The starting design was a nanobody modelled against a phage gp6-like head-tail connector protein, with its three CDRs on the target's helices and its framework against a neighbouring loop. Every structure and binding outcome here is a computed prediction, with no experiment behind it.

Target: MTVELADLKISLRVDIDTDNDILQSYIDSAVAFLKNAIGADDANNTFYSRSDVSPLFDTATLALAGAYYSNRSALTNISAVPVPLVSDNIIDQLRMIWEDWQLSLETTTGDNDGD

Starting nanobody: QVQLQESGGGLVQPGGSLRLSCAASGLSIRNANMSWYRQAPGKERELVATTLPGGGIAQYADSVKGRFTISRDNAKNTVSLQMNSLKPEDTAVYYCNLYTYRSGSLVDYWGQGTQVTVSS

Predicted complex (target, then binder):
Amino acid sequence: MTVELADLKISLRVDIDTDNDILQSYIDSAVAFLKNAIGADDANNTFYSRSDVSPLFDTATLALAGAYYSNRSALTNISAVPVPLVSDNIIDQLRMIWEDWQLSLETTTGDNDGD
Amino acid sequence: QVQLQESGGGLVQPGGSLRLSCAASGLSIRNANMSWYRQAPGKERELVATTLPGGGIAQYADSVKGRFTISRDNAKNTVSLQMNSLKPEDTAVYYCNLYTYRSGSLVDYWGQGTQVTVSS
Repeated sequence: MTVELADLKISLRVDIDTDNDILQSYIDSAVAFLKNAIGADDANNTFYSRSDVSPLFDTATLALAGAYYSNRSALTNISAVPVPLVSDNIIDQLRMIWEDWQLSLETTTGDNDGD
Repeated sequence: QVQLQESGGGLVQPGGSLRLSCAASGLSIRNANMSWYRQAPGKERELVATTLPGGGIAQYADSVKGRFTISRDNAKNTVSLQMNSLKPEDTAVYYCNLYTYRSGSLVDYWGQGTQVTVSS
């Protein structure tokens, strides 16, 4: 299941609709940032739909979008919005899985006759 | 390698306007968080504005909301800061920042800065 606006609102305990458009924009920004960090999908969304990928990606997305929302008026001396530690750890794990997936495409795409 | 080049700083009277520009080379800004920071003499560097990827949503420090507008142009690989209704308190060196995940690591790239002076 992909991250929905409702999921983010529950995570942040936001009960009103005032910020729906900006919350959706934070989800979109988080997805763009994370896919750049992990790797591109194919045209059929094969990688990010995998059962061993989507729950981790959704967790990282919620954490990062939540950080964007919580720091929307940030006054910091460092990076504009820090990547949460949980999102950074998930990026490392998913990047390894993505690389393994790419290697499997090289070995399996030519094996159409197999059992 | 990755370089950020700021321009557009200068001397301006209170109430005036300036537009800063940051040209990035060596890396696309499309999927990066792009920010402007500023540092006044004797003060810590502070965040001014950020534009996030995936839609270009902007975040602002409270002290500049309504006066400053950050924008990005992914095709030209540039980010800009329109500064209106400038105050003496806005006097600082302004730095462009690129924040992204690259080659397995979370990285920051910084420009050399451009001076903005607001003085009557």

Numbering is sequential along each chain, with no antibody scheme. In CDR1, Asn33 lay against target Phe33. In CDR2, Leu52 nestled among target Tyr26, Ser29 and Tyr68, and the Pro53 backbone hydrogen-bonded to that serine. In CDR3, Thr100 and the Tyr101 backbone both hydrogen-bonded to target Asn36. All mutations below were in the binder.

In round 1, grafting Leu106 to Trp onto the starting design loosened its predicted grip. The indole kept leucine's contacts with target Phe33 and Val83, reached Ile91 and hydrogen-bonded to Asp88. However, binder Tyr101 lost its hydrogen bonds to target Asn36 and Asp92, suggesting that the bulk disturbed CDR3.

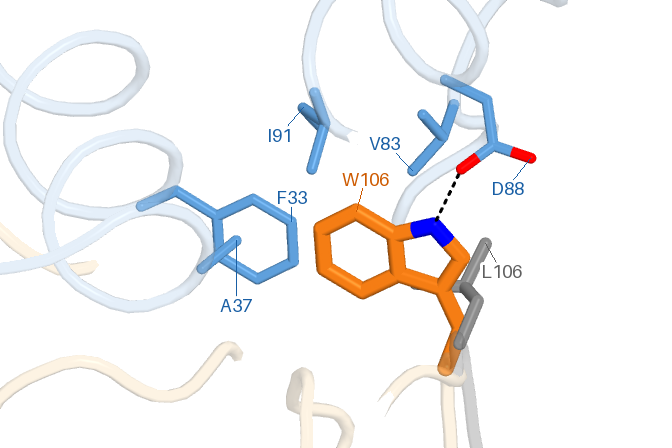
Leu106 to Trp, with the old side chain gray, the new one orange, and target residues including Phe33, Asp88 and Ile91 blue. These views use one predicted model apiece and draw its polar contacts as dashes; the text follows the consensus of the predictions, so the two can differ.

In round 2, Leu52 to Lys rendered the binder far less potent in the prediction. No reliable pose emerged, plausibly because a charge is costly to bury where leucine had sat between target Tyr26 and Tyr68.

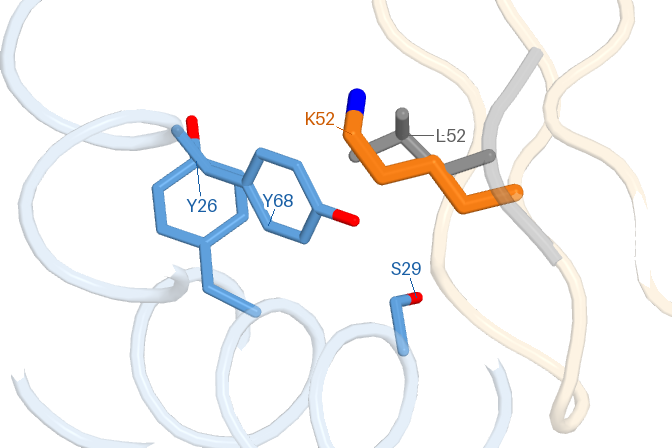
Leu52 to Lys beside target Tyr26, Ser29 and Tyr68.

For round 3's variant, Asn33 to Tyr with Gly55 to Thr, we'd expect stronger binding than the start's. Tyr33 kept the contact with target Phe33, added Val81 and Tyr68, and hydrogen-bonded to the latter, a natural fit for an aromatic patch. Where glycine had made no steady contact, Thr55 met target Ser25, Asp28 and Ser29, hydrogen-bonding to Ser29. Either mutation could have driven the gain, and both entered the working design.

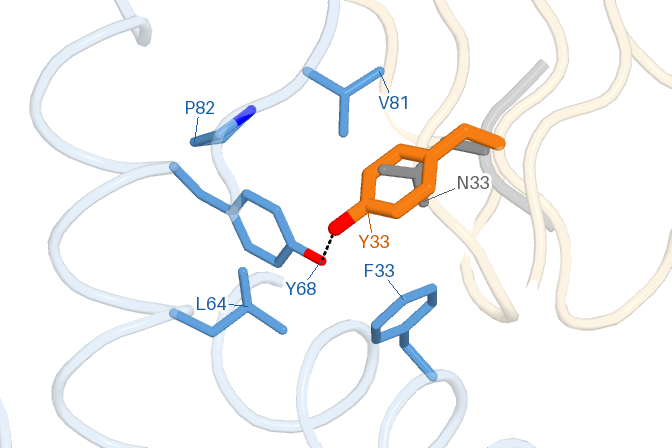
Asn33 to Tyr beside target Phe33, Tyr68 and Val81.

In round 4, adding Tyr99 to Asp and Tyr101 to Ile greatly loosened the modelled grip. These CDR3 rings had covered a largely nonpolar target surface, Tyr99 over Val81 and Val83, and Tyr101 over Phe33, Ala37 and Ile91. Losing that cover may explain why the variant could not be placed confidently.

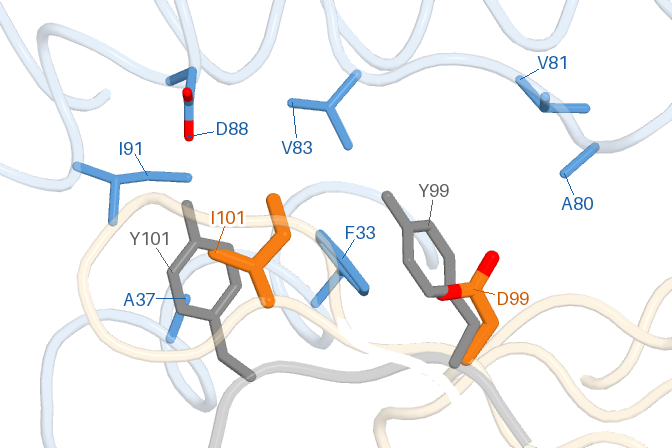
Tyr99 to Asp and Tyr101 to Ile beside target Phe33, Val81 and Ile91.

Round 5's Pro53 to Thr and Gly104 to Thr made the binder much less potent by prediction, with no dependable pose. Pro53 had rested on target Phe33, while Gly104 only grazed target Arg95. Proline's rigidity may have shaped CDR2, though the two effects weren't separated.

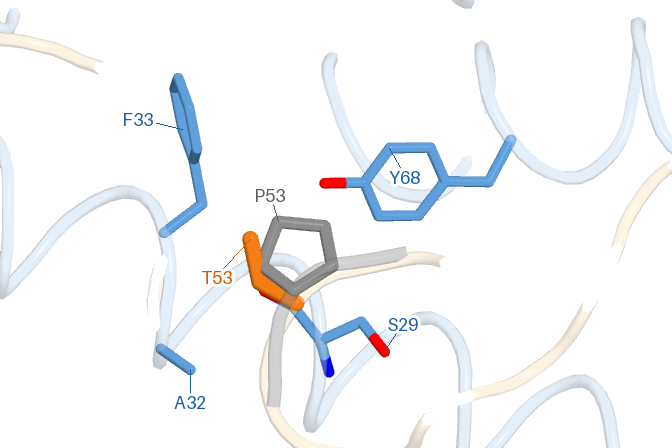
Pro53 to Thr beside target Ser29, Ala32 and Phe33.

With Thr100 to Trp and Gly104 to Met in round 6, we'd expect binding far weaker than the working design's. Trp100 merely brushed target Asn36, which lost its hydrogen bonds to both binder position 100 and the Tyr101 backbone. Met104 offered little in return, skimming target Asp92 and Arg95.

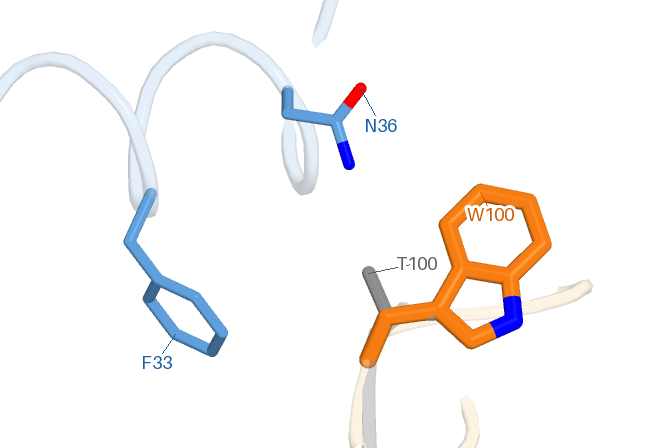
Thr100 to Trp beside target Phe33 and Asn36.

In round 7, grafting Thr50 to Ile and Leu52 to Ile onto CDR2 sharply loosened the predicted grip. Both kept their target partners, Leu75 for the first and Tyr26, Ser29 and Tyr68 for the second. Yet binder Thr55 stopped packing against target Asp28 and Ser29, and binder Tyr101 lost its bond to target Asn36. The new shapes may have shifted how the nanobody sat.

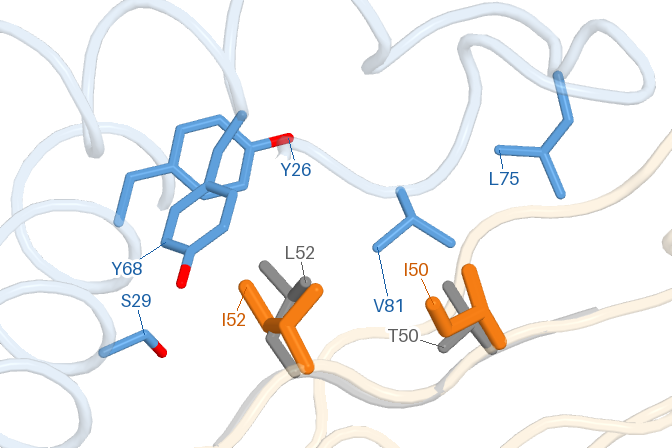
Thr50 to Ile and Leu52 to Ile beside target Tyr26, Tyr68 and Leu75.

In round 8, Thr55 to His and Gly104 to Trp left predicted potency about the same. Unlike glycine, Trp104 lay against target Arg95, Trp98 and Glu99, with hydrogen bonds to Arg95 and the Ile38 backbone. But His55 traded threonine's contacts for a glancing touch on target Ser25, while binder Gln59 and Tyr101 lost contacts with target Tyr68 and Ile91, respectively. Gains and losses may have cancelled, and neither mutation was kept.

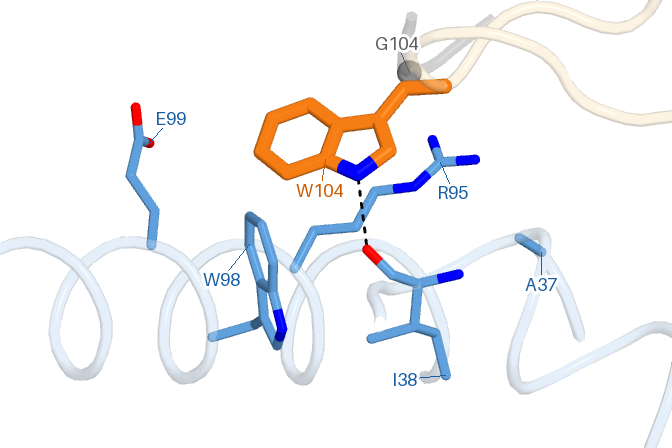
Gly104 to Trp beside target Ile38, Arg95, Trp98 and Glu99.

For Pro53 to Ile with Gly54 to Asp in round 9, we'd expect much weaker binding. No convincing pose remained. Gly54 had scarcely reached target Ala32, but proline and glycine have unusual backbone preferences, so replacing both may have distorted the turn that bonded to target Ser29.

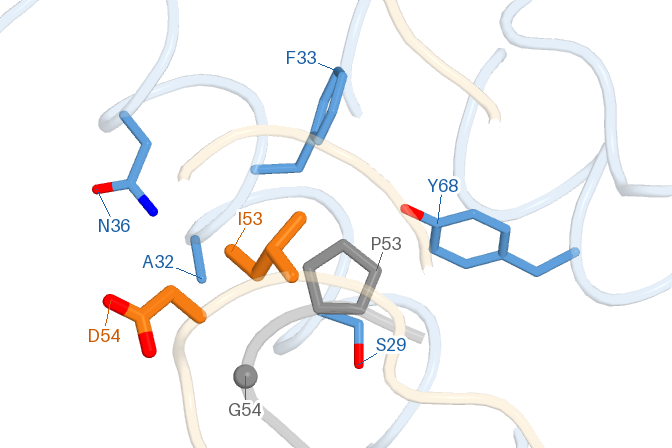
Pro53 to Ile and Gly54 to Asp beside target Ser29, Ala32 and Phe33.

In round 10, introducing Pro53 to Tyr and Ser103 to Asn greatly weakened the computed grip. Tyr53 kept proline's contacts and added target Ala32 and a hydrogen bond to Asn36, while Asn103 lost serine's faint touch on target Arg95. Binder Asn31, Leu52 and Thr55 each gave up a contact, so the ring may have intruded on its neighbours.

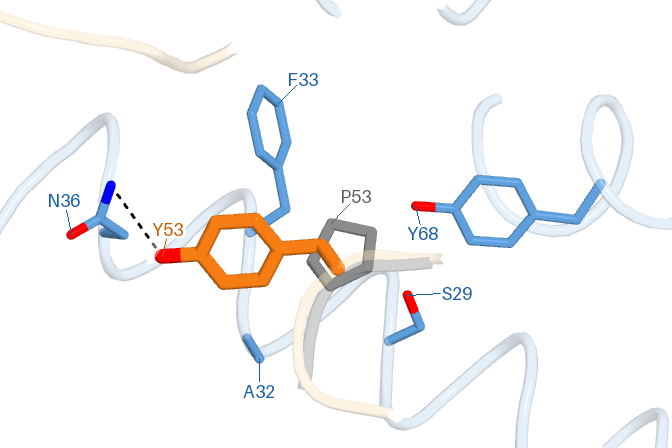
Pro53 to Tyr beside target Ala32, Phe33 and Asn36.

In round 11, Tyr33 to Phe rendered the binder less potent in the model. The ring still met target Phe33, Tyr68 and Val81, and gained Val83, but could no longer hydrogen-bond to Tyr68. Binder Tyr101 also lost its bond to target Asn36. Since only the hydroxyl was removed, that group appeared to matter.

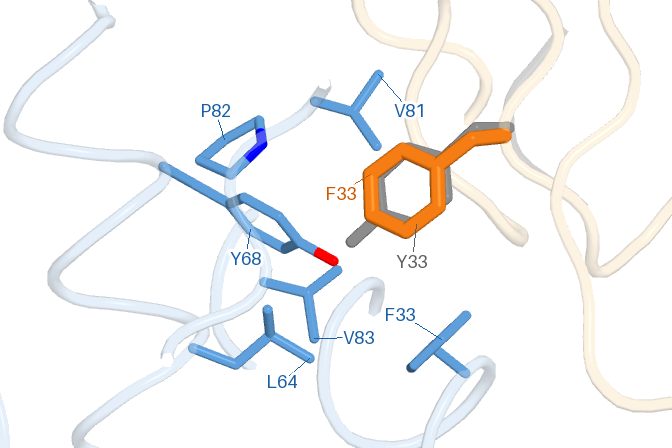
Tyr33 to Phe beside target Phe33, Tyr68 and Val83.

For round 12's Thr100 to Leu and Tyr101 to Asp, we'd expect far weaker binding. Leucine couldn't reproduce threonine's hydrogen bond to target Asn36. Asp101 kept its backbone bond and formed a salt bridge with target Arg95, but abandoned Phe33 and Ile91. The charge pair apparently didn't repay those losses.

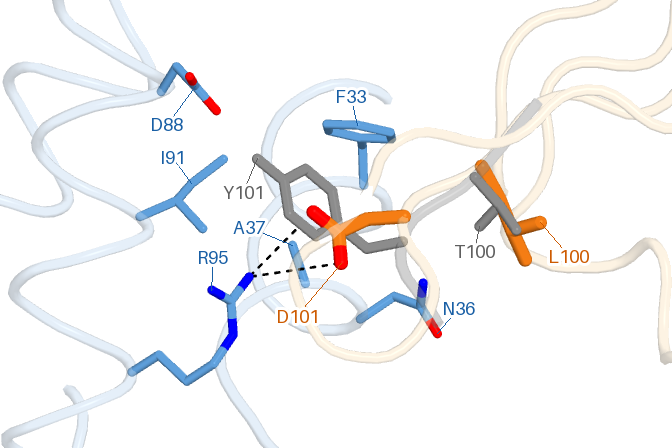
Thr100 to Leu and Tyr101 to Asp beside target Asn36, Ile91 and Arg95.

In round 13, grafting on Tyr33 to Glu and Gly104 to Ile severely loosened the predicted grip and left the pose uncertain. Gly104 had little contact to lose, so the likelier cause was a carboxylate facing target Phe33, Tyr68 and Val81, though it wasn't tested alone.

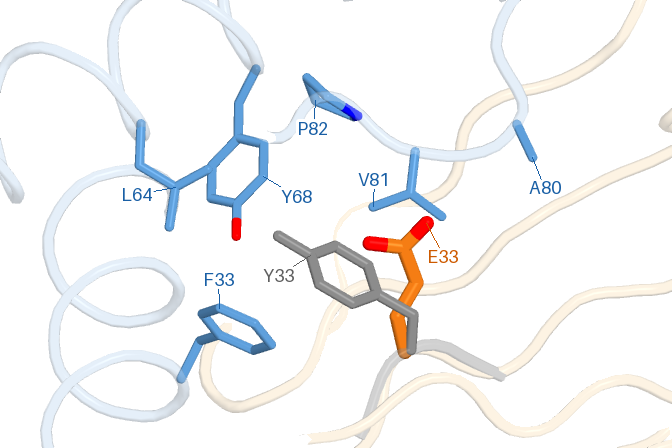
Tyr33 to Glu, laid onto the earlier design's pose, beside target Phe33, Tyr68 and Val81.

In round 14, Arg30 to Ile made the binder more potent by prediction, and it joined the working design. Neither side chain at this CDR1 position steadily touched the target. In the framework, Glu46 gained packing against target Ile78, and Leu47 a backbone-to-backbone hydrogen bond with it. The contacts don't explain how the mutation brought that about.

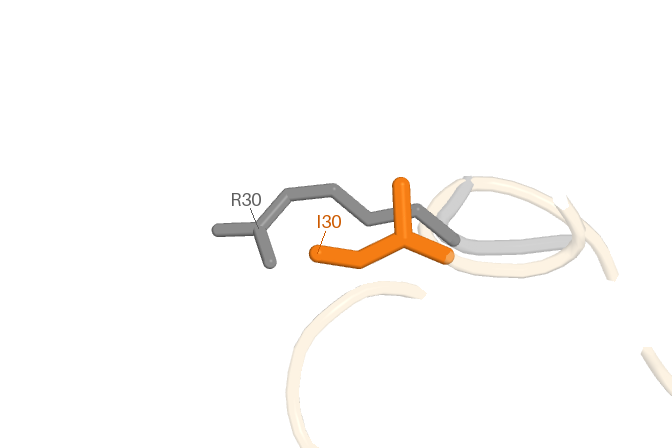
Arg30 to Ile, with no target residue near enough to draw.

With Tyr99 to Met and Tyr101 to Glu in round 15, we'd expect binding far below the new working design's. Met99 still touched target Val81. Glu101 paired with target Arg95 but lost packing on Phe33 and Ile91 and hydrogen bonds to Asn36 and Asp88. Binder Thr100's hydrogen bond and the new framework contacts went too. Again, a salt bridge seemed a poor substitute for the ring.

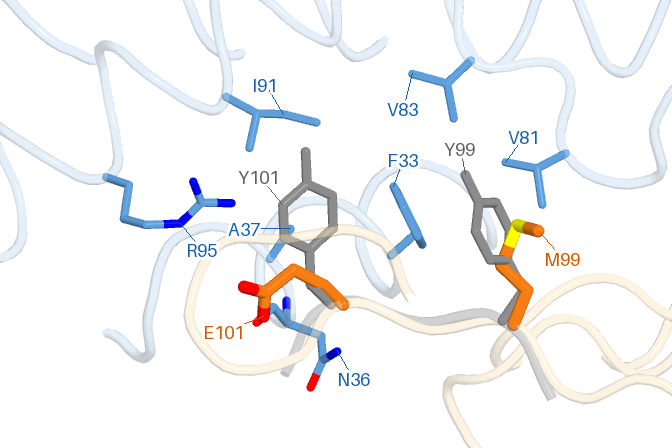
Tyr99 to Met and Tyr101 to Glu beside target Phe33, Val81 and Arg95.

In round 16, grafting Ile57 to Glu and Leu106 to Val onto the working design tightened its predicted grip. Glu57 stayed against target Ile22 and turned packing on Ser25 into a hydrogen bond, which suits a serine hydroxyl. The shorter Val106 withdrew from target Phe33. Both were carried forward, their separate contributions unknown.

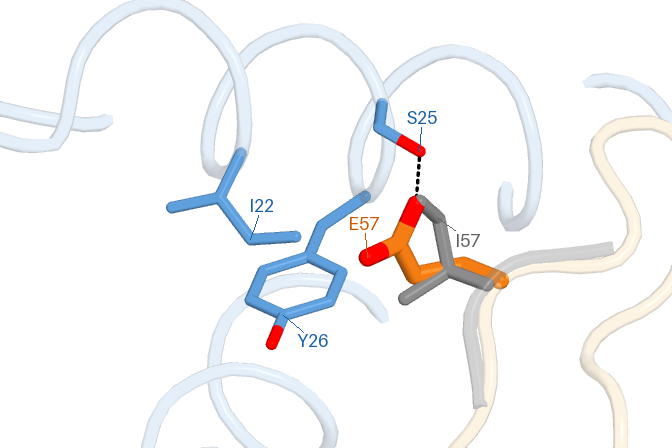
Ile57 to Glu beside target Ile22, Ser25 and Tyr26.

In round 17, Tyr99 to Arg and Val106 to Leu lowered the modelled potency. Leu106 regained target Phe33, while Arg99 exchanged ring packing on target Val81 for a hydrogen bond to its backbone. Binder Tyr33 lost contacts it had by then made with target Pro82 and Val83, suggesting a poorer fit against that loop.

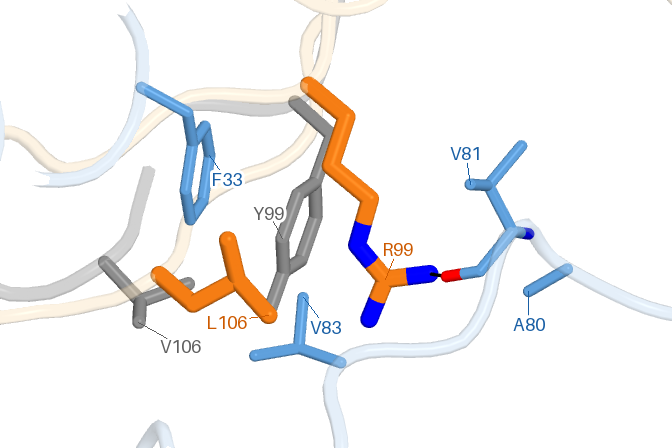
Tyr99 to Arg and Val106 to Leu beside target Phe33, Val81 and Val83.

For Thr50 to Gly in round 18, we'd expect weaker binding than the working design's. Both residues only brushed target Leu75. However, binder Leu47 swapped its backbone bond with target Ile78 for packing on Asn77, Ser79 and Ala80, and binder Tyr33 lost its bond to target Pro82. Threonine may have supported this region indirectly.

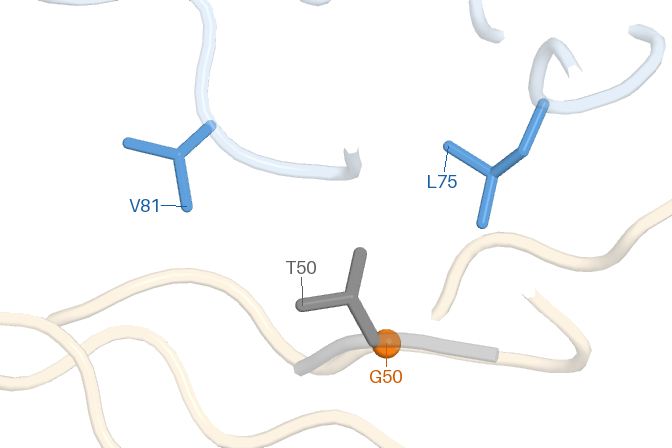
Thr50 to Gly beside target Leu75 and Val81.

The best design was therefore round 16's, carrying Arg30 to Ile, Asn33 to Tyr, Gly55 to Thr, Ile57 to Glu and Leu106 to Val. It had a confidently modelled interface and was predicted to bind far better than the start.

Final nanobody: QVQLQESGGGLVQPGGSLRLSCAASGLSIINAYMSWYRQAPGKERELVATTLPGTGEAQYADSVKGRFTISRDNAKNTVSLQMNSLKPEDTAVYYCNLYTYRSGSVVDYWGQGTQVTVSS

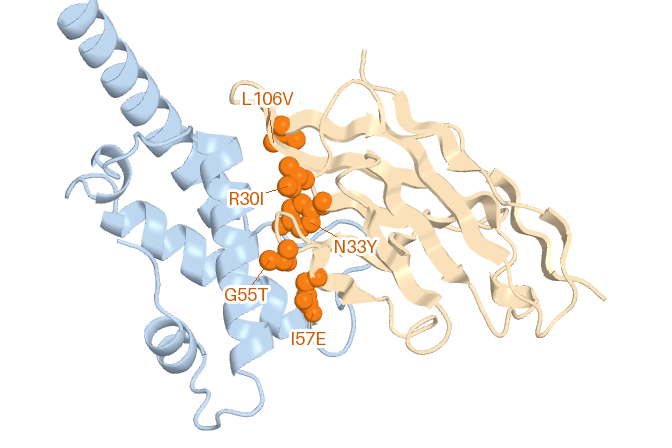
The final complex, with the target pale blue, the binder pale orange and the mutated side chains as orange spheres.

The predictions favor aromatic cover around target Phe33, supplied by binder Tyr33, hydroxyl included, and Tyr101, with Tyr99 against the target loop. They also favor keeping the hydrogen bonds from Thr100 and the Tyr101 backbone to target Asn36. In CDR2, they favor Thr50, Leu52 and the Pro53-Gly54 turn, with polar Thr55 and Glu57 facing the target's serines, although much of that evidence came from paired mutations. They argue against charge at binder positions 33, 52, 99 and 101, and against added bulk at 53, 100 or 106, where larger residues came with the loss of existing contacts.